# Nanobody variants against the repressor NicS

The target is the HTH-type transcriptional repressor NicS from Burkholderiaceae.

Target sequence: MPSSDTSAKRQPTAKRTRGRPSGTAHVGFDSLLRCARQRFAKQGYAATSVREIAGLAGVDPALMAHHFGSKEGLWTAVVDQLAAQLAQLIETTKQLRNSRMSPIERIRQALTLLTDSVFENPDIGMFLSTATTEHGERLNVLVERLISPYRDALIPLLEDAIEAGKMKPHDPELLHAMIVNSISNTISYGHVLEKFSTLPEQPEKFKQGVLEIAMGLLR

Starting nanobody (VHH), numbered sequentially along the chain: QVQLQESGGGLVQAGGSLRLSCTTSGFDFSRSFLSWFRQAPGEEREFVGEIYVAPEITRYADSVKGRFTISRDNAKNTFYLQMNSLKTEDTAVYYCARSRLFAIGGGPEGYDPWGQGTQVTVSS

The predicted pose of the binder on its target:
């Protein structure tokens, strides 16, 4: 918008939460973005309609259009919401490198945290599974804003263990890809495993088994 | 059932110290993110600090870094906020909360449950 403005003002990010949190459903942006994420996960980007998402979320389509601009803007906002949701996982994983634990123990703790996180919210793993089939700019946004920050936290832990002689010296990027994908998909699609095993009905045993197998891959 | 309860609030002179406790039950304390928030009258809840319990990893809001310390006692399923060099602007109701995994950074909607809160008043 080429309008002359004598001052650049950036409103605080405290939209409808000034003074105290209102109910999270008032404007519905967090709920709307979760709805969008679920539809993108289920149907993919191409088959998902902005109008459909607005209807499902109970949000005025005109307000959605004004706020997000386009379906691609909505995609980016979904990715940004997920990045914010993973910030705690990412920051804690980074800080494990500063702990007094051995390199292998740091990796065990990182994978414990990942396992717990995916178990608590498996639709994030479902979204990532579908979203990584995208190409072009949508893939670039996903990689830059969501995948790379976690990779950047985990890779140094893997490299430290390899350097210390505690793991086989496979390509750390391959290790990252295989370990993260196996944990995320196994837990997020646990209903498939339920066709053959009662293990997913025992949450703590399920998580422990996933963790132990994943750690075994690193030897 | 998951429960958190704060204690240790009160009135303290500026420059003084106070220690808050949050006793927890009903969840795996050692694999948890636990946080302190505060809320001054007429303001939104403000992140103070967070601990991942084991291994102990802490982080703090810039406004309290260097003055406040979070610690824990695993045997008691309790974590603490040690507040030193208190200022009048630290006056608030302090809440402890358990982070839901995948919590949105620092925002109150990513936490469940919350404690009831304990008042801290810093007088000049």
């Amino acid at each position: 918008m080429p309008s002359s403005d004598t001052s650049a003002k950036r409103q605080p990010t405290a939209k409808r939460t000034r003074g105290r949190p209102s109910g999270t459903a008032h404007v519905g942006f967090d709920s709307l973005l979760r709805c969008a994420r679920q539809r993108f996960a289920k149907q993919g980007y191409a088959a998902t309609s902005v109008r459909e998402i607005a209807g499902l979320a109970g949000v005025d389509p005109a307000l959605m259009a004004h706020h997000f601009g386009s379906k691609e803007g909505l995609w980016t906002a979904v990715v940004d919401q997920l990045a914010a949701q993973l910030a705690q996982l990412i920051e804690t994983t980074k800080q494990l490198r500063n702990s007094r634990m051995s390199p292998i123990e740091r990796i065990r703790q990182a994978l414990t945290l990942l396992t717990d996180s995916v178990f608590e919210n498996p639709d994030i793993g479902m979204f990532l599974s579908t979203a990584t089939t995208e190409h072009g700019e949508r893939l670039n946004v996903l990689v830059e804003r969501l995948i790379s920050p976690y990779r950047d936290a985990l890779i140094p832990l893997l490299e430290d263990a390899i350097e210390a002689g505690k793991m086989k010296p496979h390509d750390p990027e391959l290790l990252h890809a295989m370990i993260v994908n196996s944990i995320s998909n196994t837990i997020s699609y646990g209903h498939v495993l339920e066709k053959f095993s009662t293990l997913p009905e025992q949450p703590e045993k399920f998580k422990q088994g996933v963790l132990e197998i994943a750690m075994g891959l690193l030897r | 059932q998951v429960q958190l309860q704060e204690s240790g609030g009160g009135l303290v002179q500026a420059g003084g110290s106070l220690r808050l406790s949050c006793t927890t039950s009903g969840f795996d304390f050692s694999r948890s993110f636990l946080s302190w928030f505060r809320q001054a009258p007429g303001e939104e809840r403000e992140f103070v600090g967070e601990i991942y319990v084991a291994p102990e990893i802490t982080r703090y809001a810039d406004s309290v870094k260097g003055r406040f310390t979070i610690s824990r006692d695993n045997a008691k399923n309790t974590f603490y906020l040690q507040m030193n060099s208190l200022k009048t602007e630290d006056t608030a109701v302090y809440y402890c909360a358990r982070s839901r995994l995948f919590a949105i950074g620092g925002g109150p909607e990513g936490y469940d449950p919350w404690g009831q809160g304990t008042q801290v008043t810093v007088s000049s």

All structures and outcomes here are a structural model's predictions, plausible but untested by experiment.

1. S99R replaces a small serine in the binder's CDR3 with a long, positively charged arginine, and the modelled interface deteriorates. Neither the starting design nor this mutant has a reliable pose on the target, so no contact can explain the loss. The start remains the best design so far.

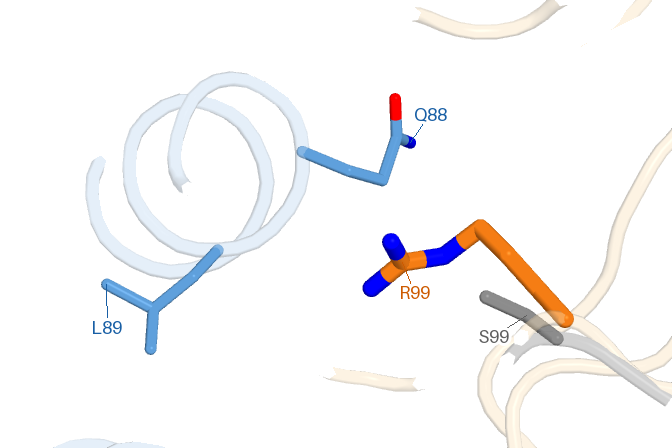
S99R near target Gln88 and Leu89, with the old side chain in gray, the new one in orange and target residues in blue. Throughout, dashed lines are the polar contacts of just the one model drawn; a bond that most other predictions lack is treated as absent in the text.

2. With L101Y, also in CDR3, the mutant is inferior by the score. A branched aliphatic side chain becomes a larger aromatic one with a hydroxyl, but the placement is too uncertain to say what either touches. Leu101 stays.

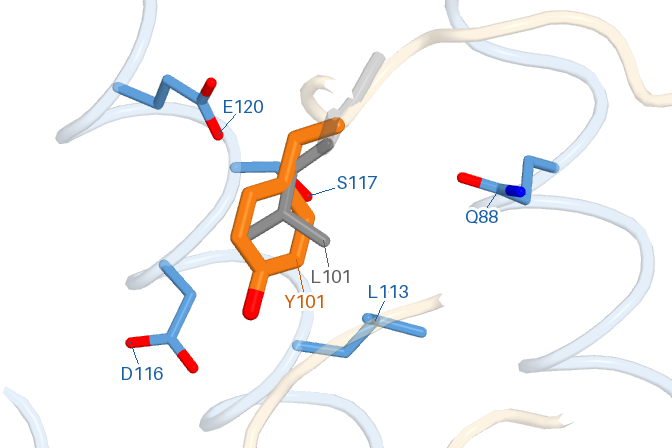
L101Y with target Gln88, Leu113, Asp116, Ser117 and Glu120.

3. Y52V in CDR2 comes together with F102W in CDR3, and the modelled interface deteriorates. One change removes an aromatic ring and the other enlarges one. Their effects cannot be separated, there is no dependable pose to consult, and both are dropped.

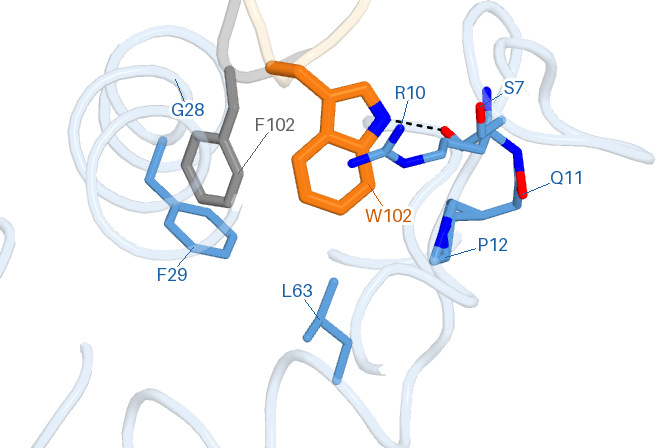
F102W near target Arg10, Phe29 and Leu63, with the old binder laid onto the new pose.

4. I104F leaves the score about where it was. This CDR3 position remains hydrophobic while gaining a ring, but with the binder still not firmly placed, the tie says little about its surroundings. The change is not kept.

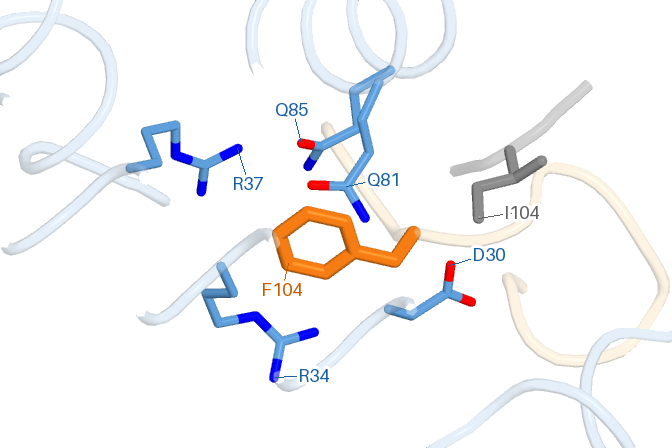
I104F near target Asp30, Arg34, Gln81 and Gln85, with the old binder overlaid on the new pose.

5. The S99Y mutant is inferior to the starting design by the score. Tyrosine, like arginine, adds considerable bulk at this CDR3 position, although without a trustworthy pose bulk is only a possible cause. The binder keeps Ser99.

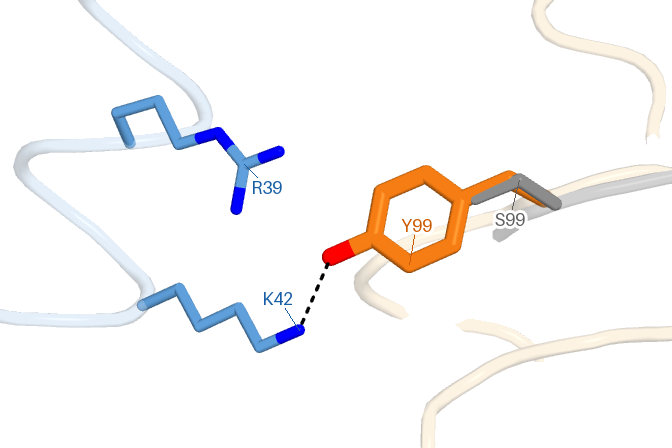
S99Y beside target Arg39 and Lys42, with the old binder superimposed on the new pose.

6. When R31N is made in CDR1, the modelled interface deteriorates. The shorter, neutral asparagine gives up both reach and positive charge. Either might matter, but no partner can be assigned with confidence, and Arg31 is retained.

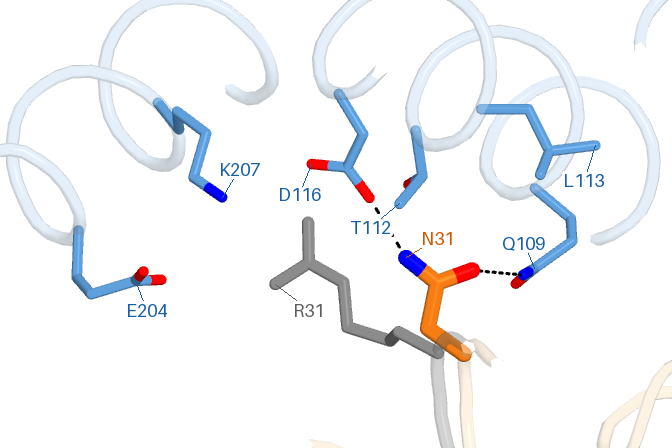
R31N among target residues including Thr112, Asp116, Glu204 and Lys207.

7. Combining F102S and I104H gives a mutant that is inferior by the score. Two hydrophobic CDR3 side chains become more polar, which may remove surface useful for packing. The pose remains unsettled, neither change can be blamed alone, and both are discarded.

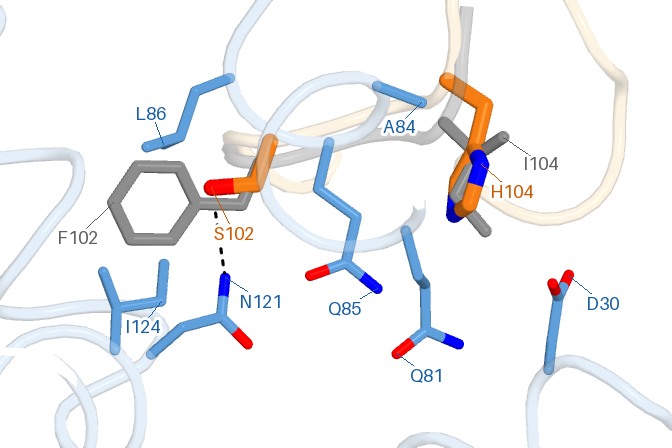
F102S and I104H with target Gln81, Ala84, Gln85, Asn121 and Ile124.

8. F102Y adds just a hydroxyl to the CDR3 phenylalanine, and the modelled interface deteriorates. Burying a hydroxyl without a hydrogen-bond partner is generally costly, but the uncertain pose cannot show whether that happens here. Phe102 stays.

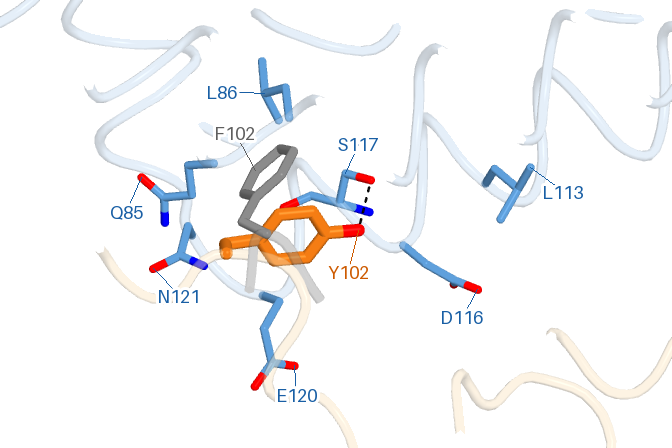
F102Y with target Gln85, Leu86, Ser117, Glu120 and Asn121.

9. Y52W, which puts a larger ring system into CDR2, is inferior by the score. This mutant also lacks a reliable placement, so contacts offer no explanation. The starting sequence is still the best design so far.

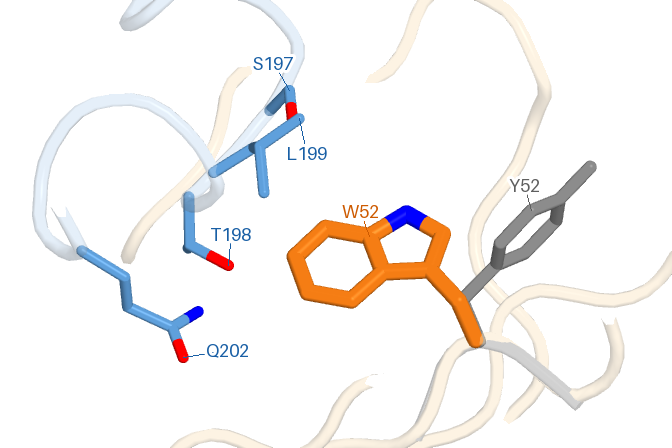
Y52W near target Ser197, Thr198, Leu199 and Gln202, with the old binder laid onto the new pose.

10. A54G removes a methyl group from CDR2, and the modelled interface improves greatly. The binder now takes a defined pose, yet Gly54 makes no consistent contact with the target. The benefit is therefore probably indirect: glycine allows backbone angles that are unfavorable for alanine, and may let the loop turn so that neighboring Pro55 and Ile57 lie against the target around its Leu96. This mutant becomes the best design so far.

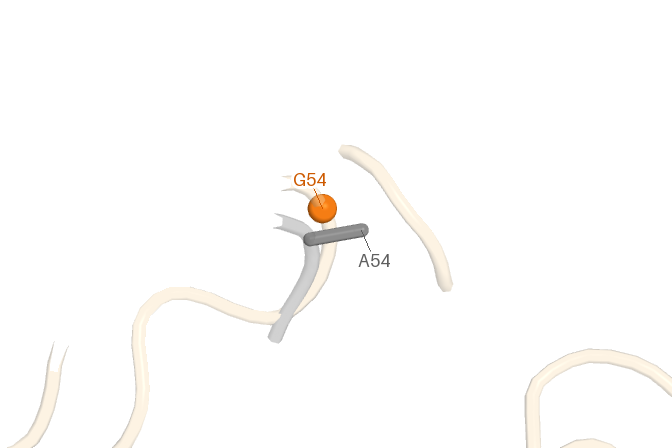
A54G, with no target residue close enough to be drawn.

11. Adding P55A in CDR2 and I104E in CDR3 to the A54G design makes no appreciable difference to the score. Binder Pro55 rests against target Leu96 and Met101, whereas alanine only grazes these and Gln109. Binder Ile104 lies against target Asp30, Gln81 and Gln85; glutamate loses the Gln81 contact and forms a salt bridge with target Arg34, but brings its negative charge close to that of Asp30. As the pose shifts, binder Tyr52 gains a hydrogen bond to target Gln109, and binder Leu101 leaves target Ser117. Gains and losses may cancel, and neither change is carried forward.

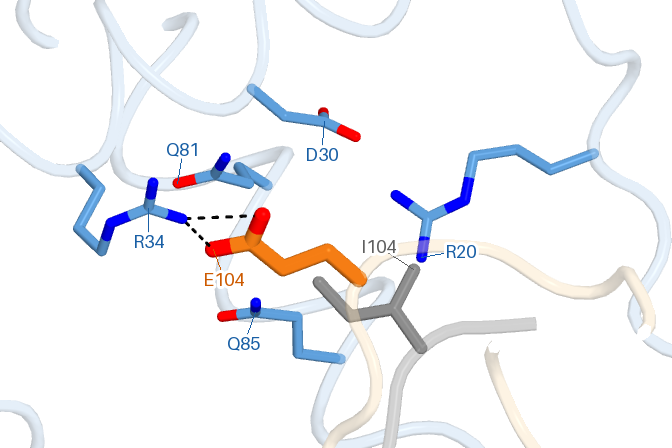
I104E with target Arg20, Asp30, Arg34, Gln81 and Gln85.

12. With P55Y and I57A together in CDR2, the modelled interface deteriorates sharply. Beforehand, binder Pro55 meets target Leu96 and Met101, and binder Ile57 meets target Gln95 and Leu96. Afterwards there is no reliable pose. Replacing the compact, rigid proline and trimming the isoleucine plausibly spoils the fit around this hydrophobic spot, though the share of each is unknown. Both are rejected.

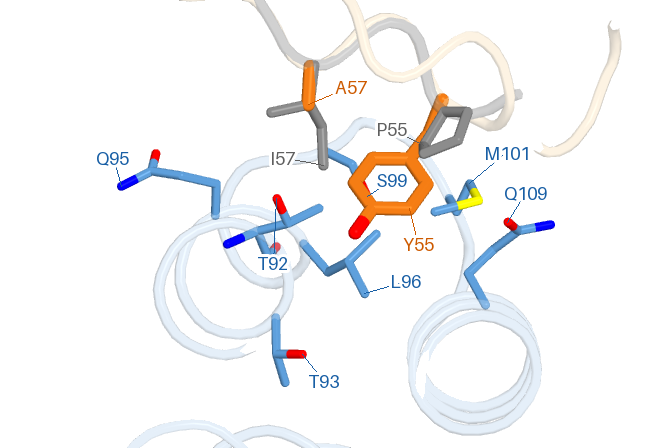
P55Y and I57A near target Gln95, Leu96 and Met101, with the mutant laid onto the earlier design's pose.

13. L101Y returns alongside P108H in CDR3, and the pair is inferior by the score to the best design so far. Binder Leu101 lies along target Asp116, Ser117 and Glu120 on a helix, while tyrosine keeps only Glu120. Neither proline nor histidine at binder position 108 engages the target consistently. The pose moves, adding a contact between binder Ile57 and target Thr92. A poorer fit for tyrosine would agree with mutant 2, but His108 could also affect the loop. Neither change is kept.

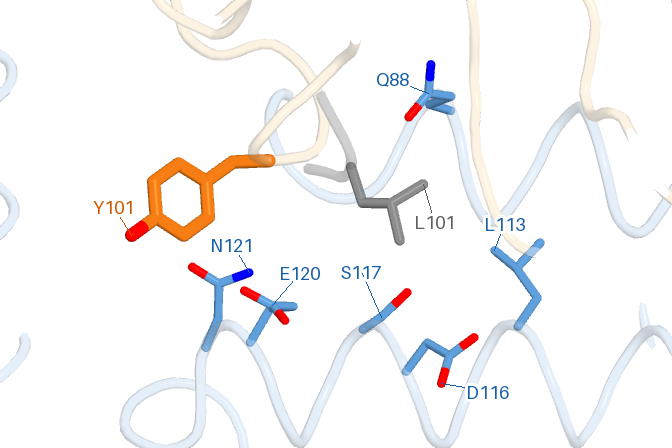
L101Y with target Leu113, Asp116, Ser117, Glu120 and Asn121.

14. F102L and G106N are made together in CDR3, and the modelled interface improves. Binder Phe102 contacts target Leu86, Leu89, Ser117, Asn121 and Ile124, and has a backbone hydrogen bond to Gln85. Leucine gives up that bond and both target leucines, sitting instead against Gln85, Ser117, Glu120, Asn121 and Ile124. In the shifted pose, binder Ile104 trades target Gln81 for Ala84, while position 106 has no lasting contact before or after. The smaller, still hydrophobic leucine may seat the loop better, but an indirect effect of Asn106 cannot be excluded. Both changes join A54G.

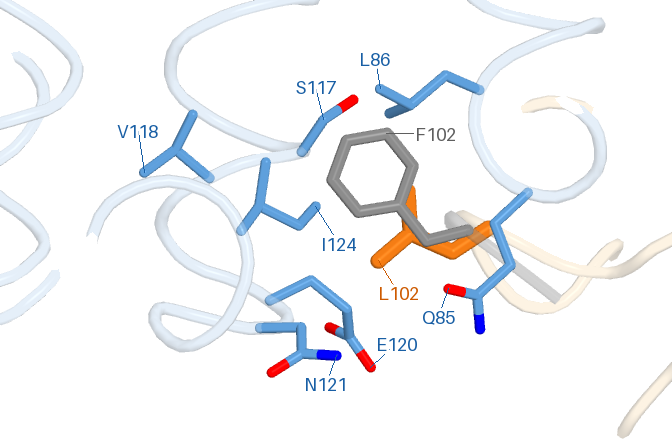
F102L with target Gln85, Leu86, Ser117, Glu120, Asn121 and Ile124.

15. S99R, now made on the design carrying A54G, F102L and G106N, is superior by the score. Binder Ser99 only brushes target Gln88, whereas the longer arginine packs against this helical residue, and the pose adjusts. The same change was unfavorable in mutant 1, which suggests that the extra reach helps only once the surrounding loops are suitably placed. Arg99 is carried forward in the best design so far.

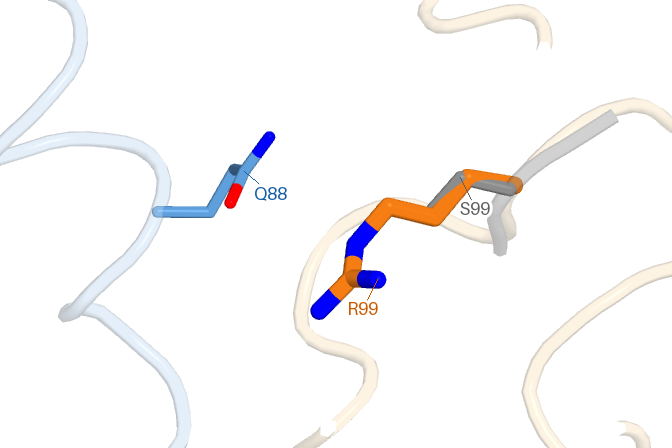
S99R beside target Gln88.

16. R31D reverses a charge in CDR1, and the modelled interface deteriorates severely. Binder Arg31 lies against target Thr112 and forms a salt bridge with Asp116, despite the nearby positive charge of target Lys207. With aspartate, the binder can no longer be placed reliably. The likely cause is loss of the salt bridge, compounded by repulsion from Asp116. The setback with neutral asparagine in mutant 6 is also consistent with a need for a long, positive side chain. Arg31 stays.

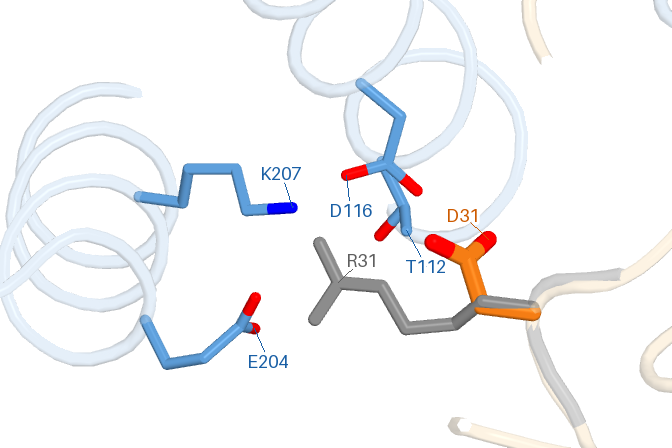
R31D near target Thr112, Asp116, Glu204 and Lys207, with the mutant overlaid on the earlier design's pose.

17. The mutant with I57N in CDR2 and N106E in CDR3 is far inferior by the score. Binder Ile57 packs against target Gln95 and Leu96, but the polar asparagine merely skims them and Thr92. The pose shifts, and although binder Glu56 gains contact with target Ser99, binder Pro55 loses its packing against target Leu96 and Met101. Position 106 still has no regular partner. Loosening of the hydrophobic CDR2 patch is the likelier explanation, though the added charge of Glu106 may contribute. Both changes are dropped.

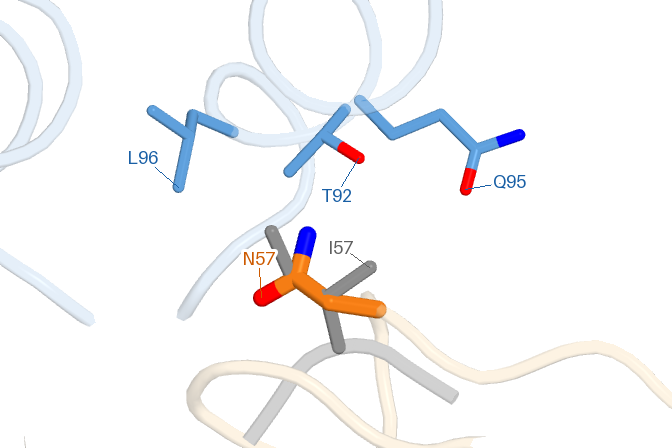
I57N with target Thr92, Gln95 and Leu96.

The best design overall is mutant 15, which carries A54G, S99R, F102L and G106N. It is far superior to the start by the score, and its interface is predicted with confidence.

Final sequence: QVQLQESGGGLVQAGGSLRLSCTTSGFDFSRSFLSWFRQAPGEEREFVGEIYVGPEITRYADSVKGRFTISRDNAKNTFYLQMNSLKTEDTAVYYCARRRLLAIGNGPEGYDPWGQGTQVTVSS

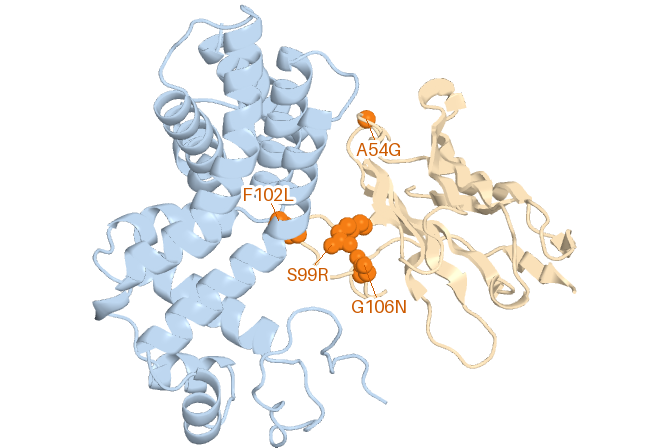
The whole final complex, with the target in pale blue, the binder in pale orange and the side chains that differ from the start as orange spheres.

On this mostly helical face of NicS, the predictions favor a binder that uses all three CDRs. In CDR1 they favor arginine at 31, paired with target Asp116. In CDR2 they favor glycine at 54, the largest gain despite its lack of a steady contact, with nonpolar Pro55 and Ile57 covering target Gln95, Leu96 and Met101. The aromatic binder residues Phe33 and Tyr52 lie against target Thr92 and Leu113, and binder Glu50 hydrogen-bonds to target Gln88, although positions 33 and 50 are untested.

In CDR3, the favored arrangement has a long Arg99 reaching target Gln88, provided the other retained changes are present. Aliphatic side chains supply the remaining packing: Leu101 against target Asp116 and Glu120, Leu102 against target Gln85, Glu120 and Ile124, and the apparently more tolerant Ile104 against target Ala84 and Gln85.

The predictions argue against aspartate or asparagine at binder position 31, tyrosine at 101, and small or polar residues at 57, the last on the evidence of paired changes only. Tryptophan at 52 and tyrosine at 99 or 102 also fare poorly, but only in a binder without a settled pose, and S99R shows that such a result can reverse when the rest of the design changes.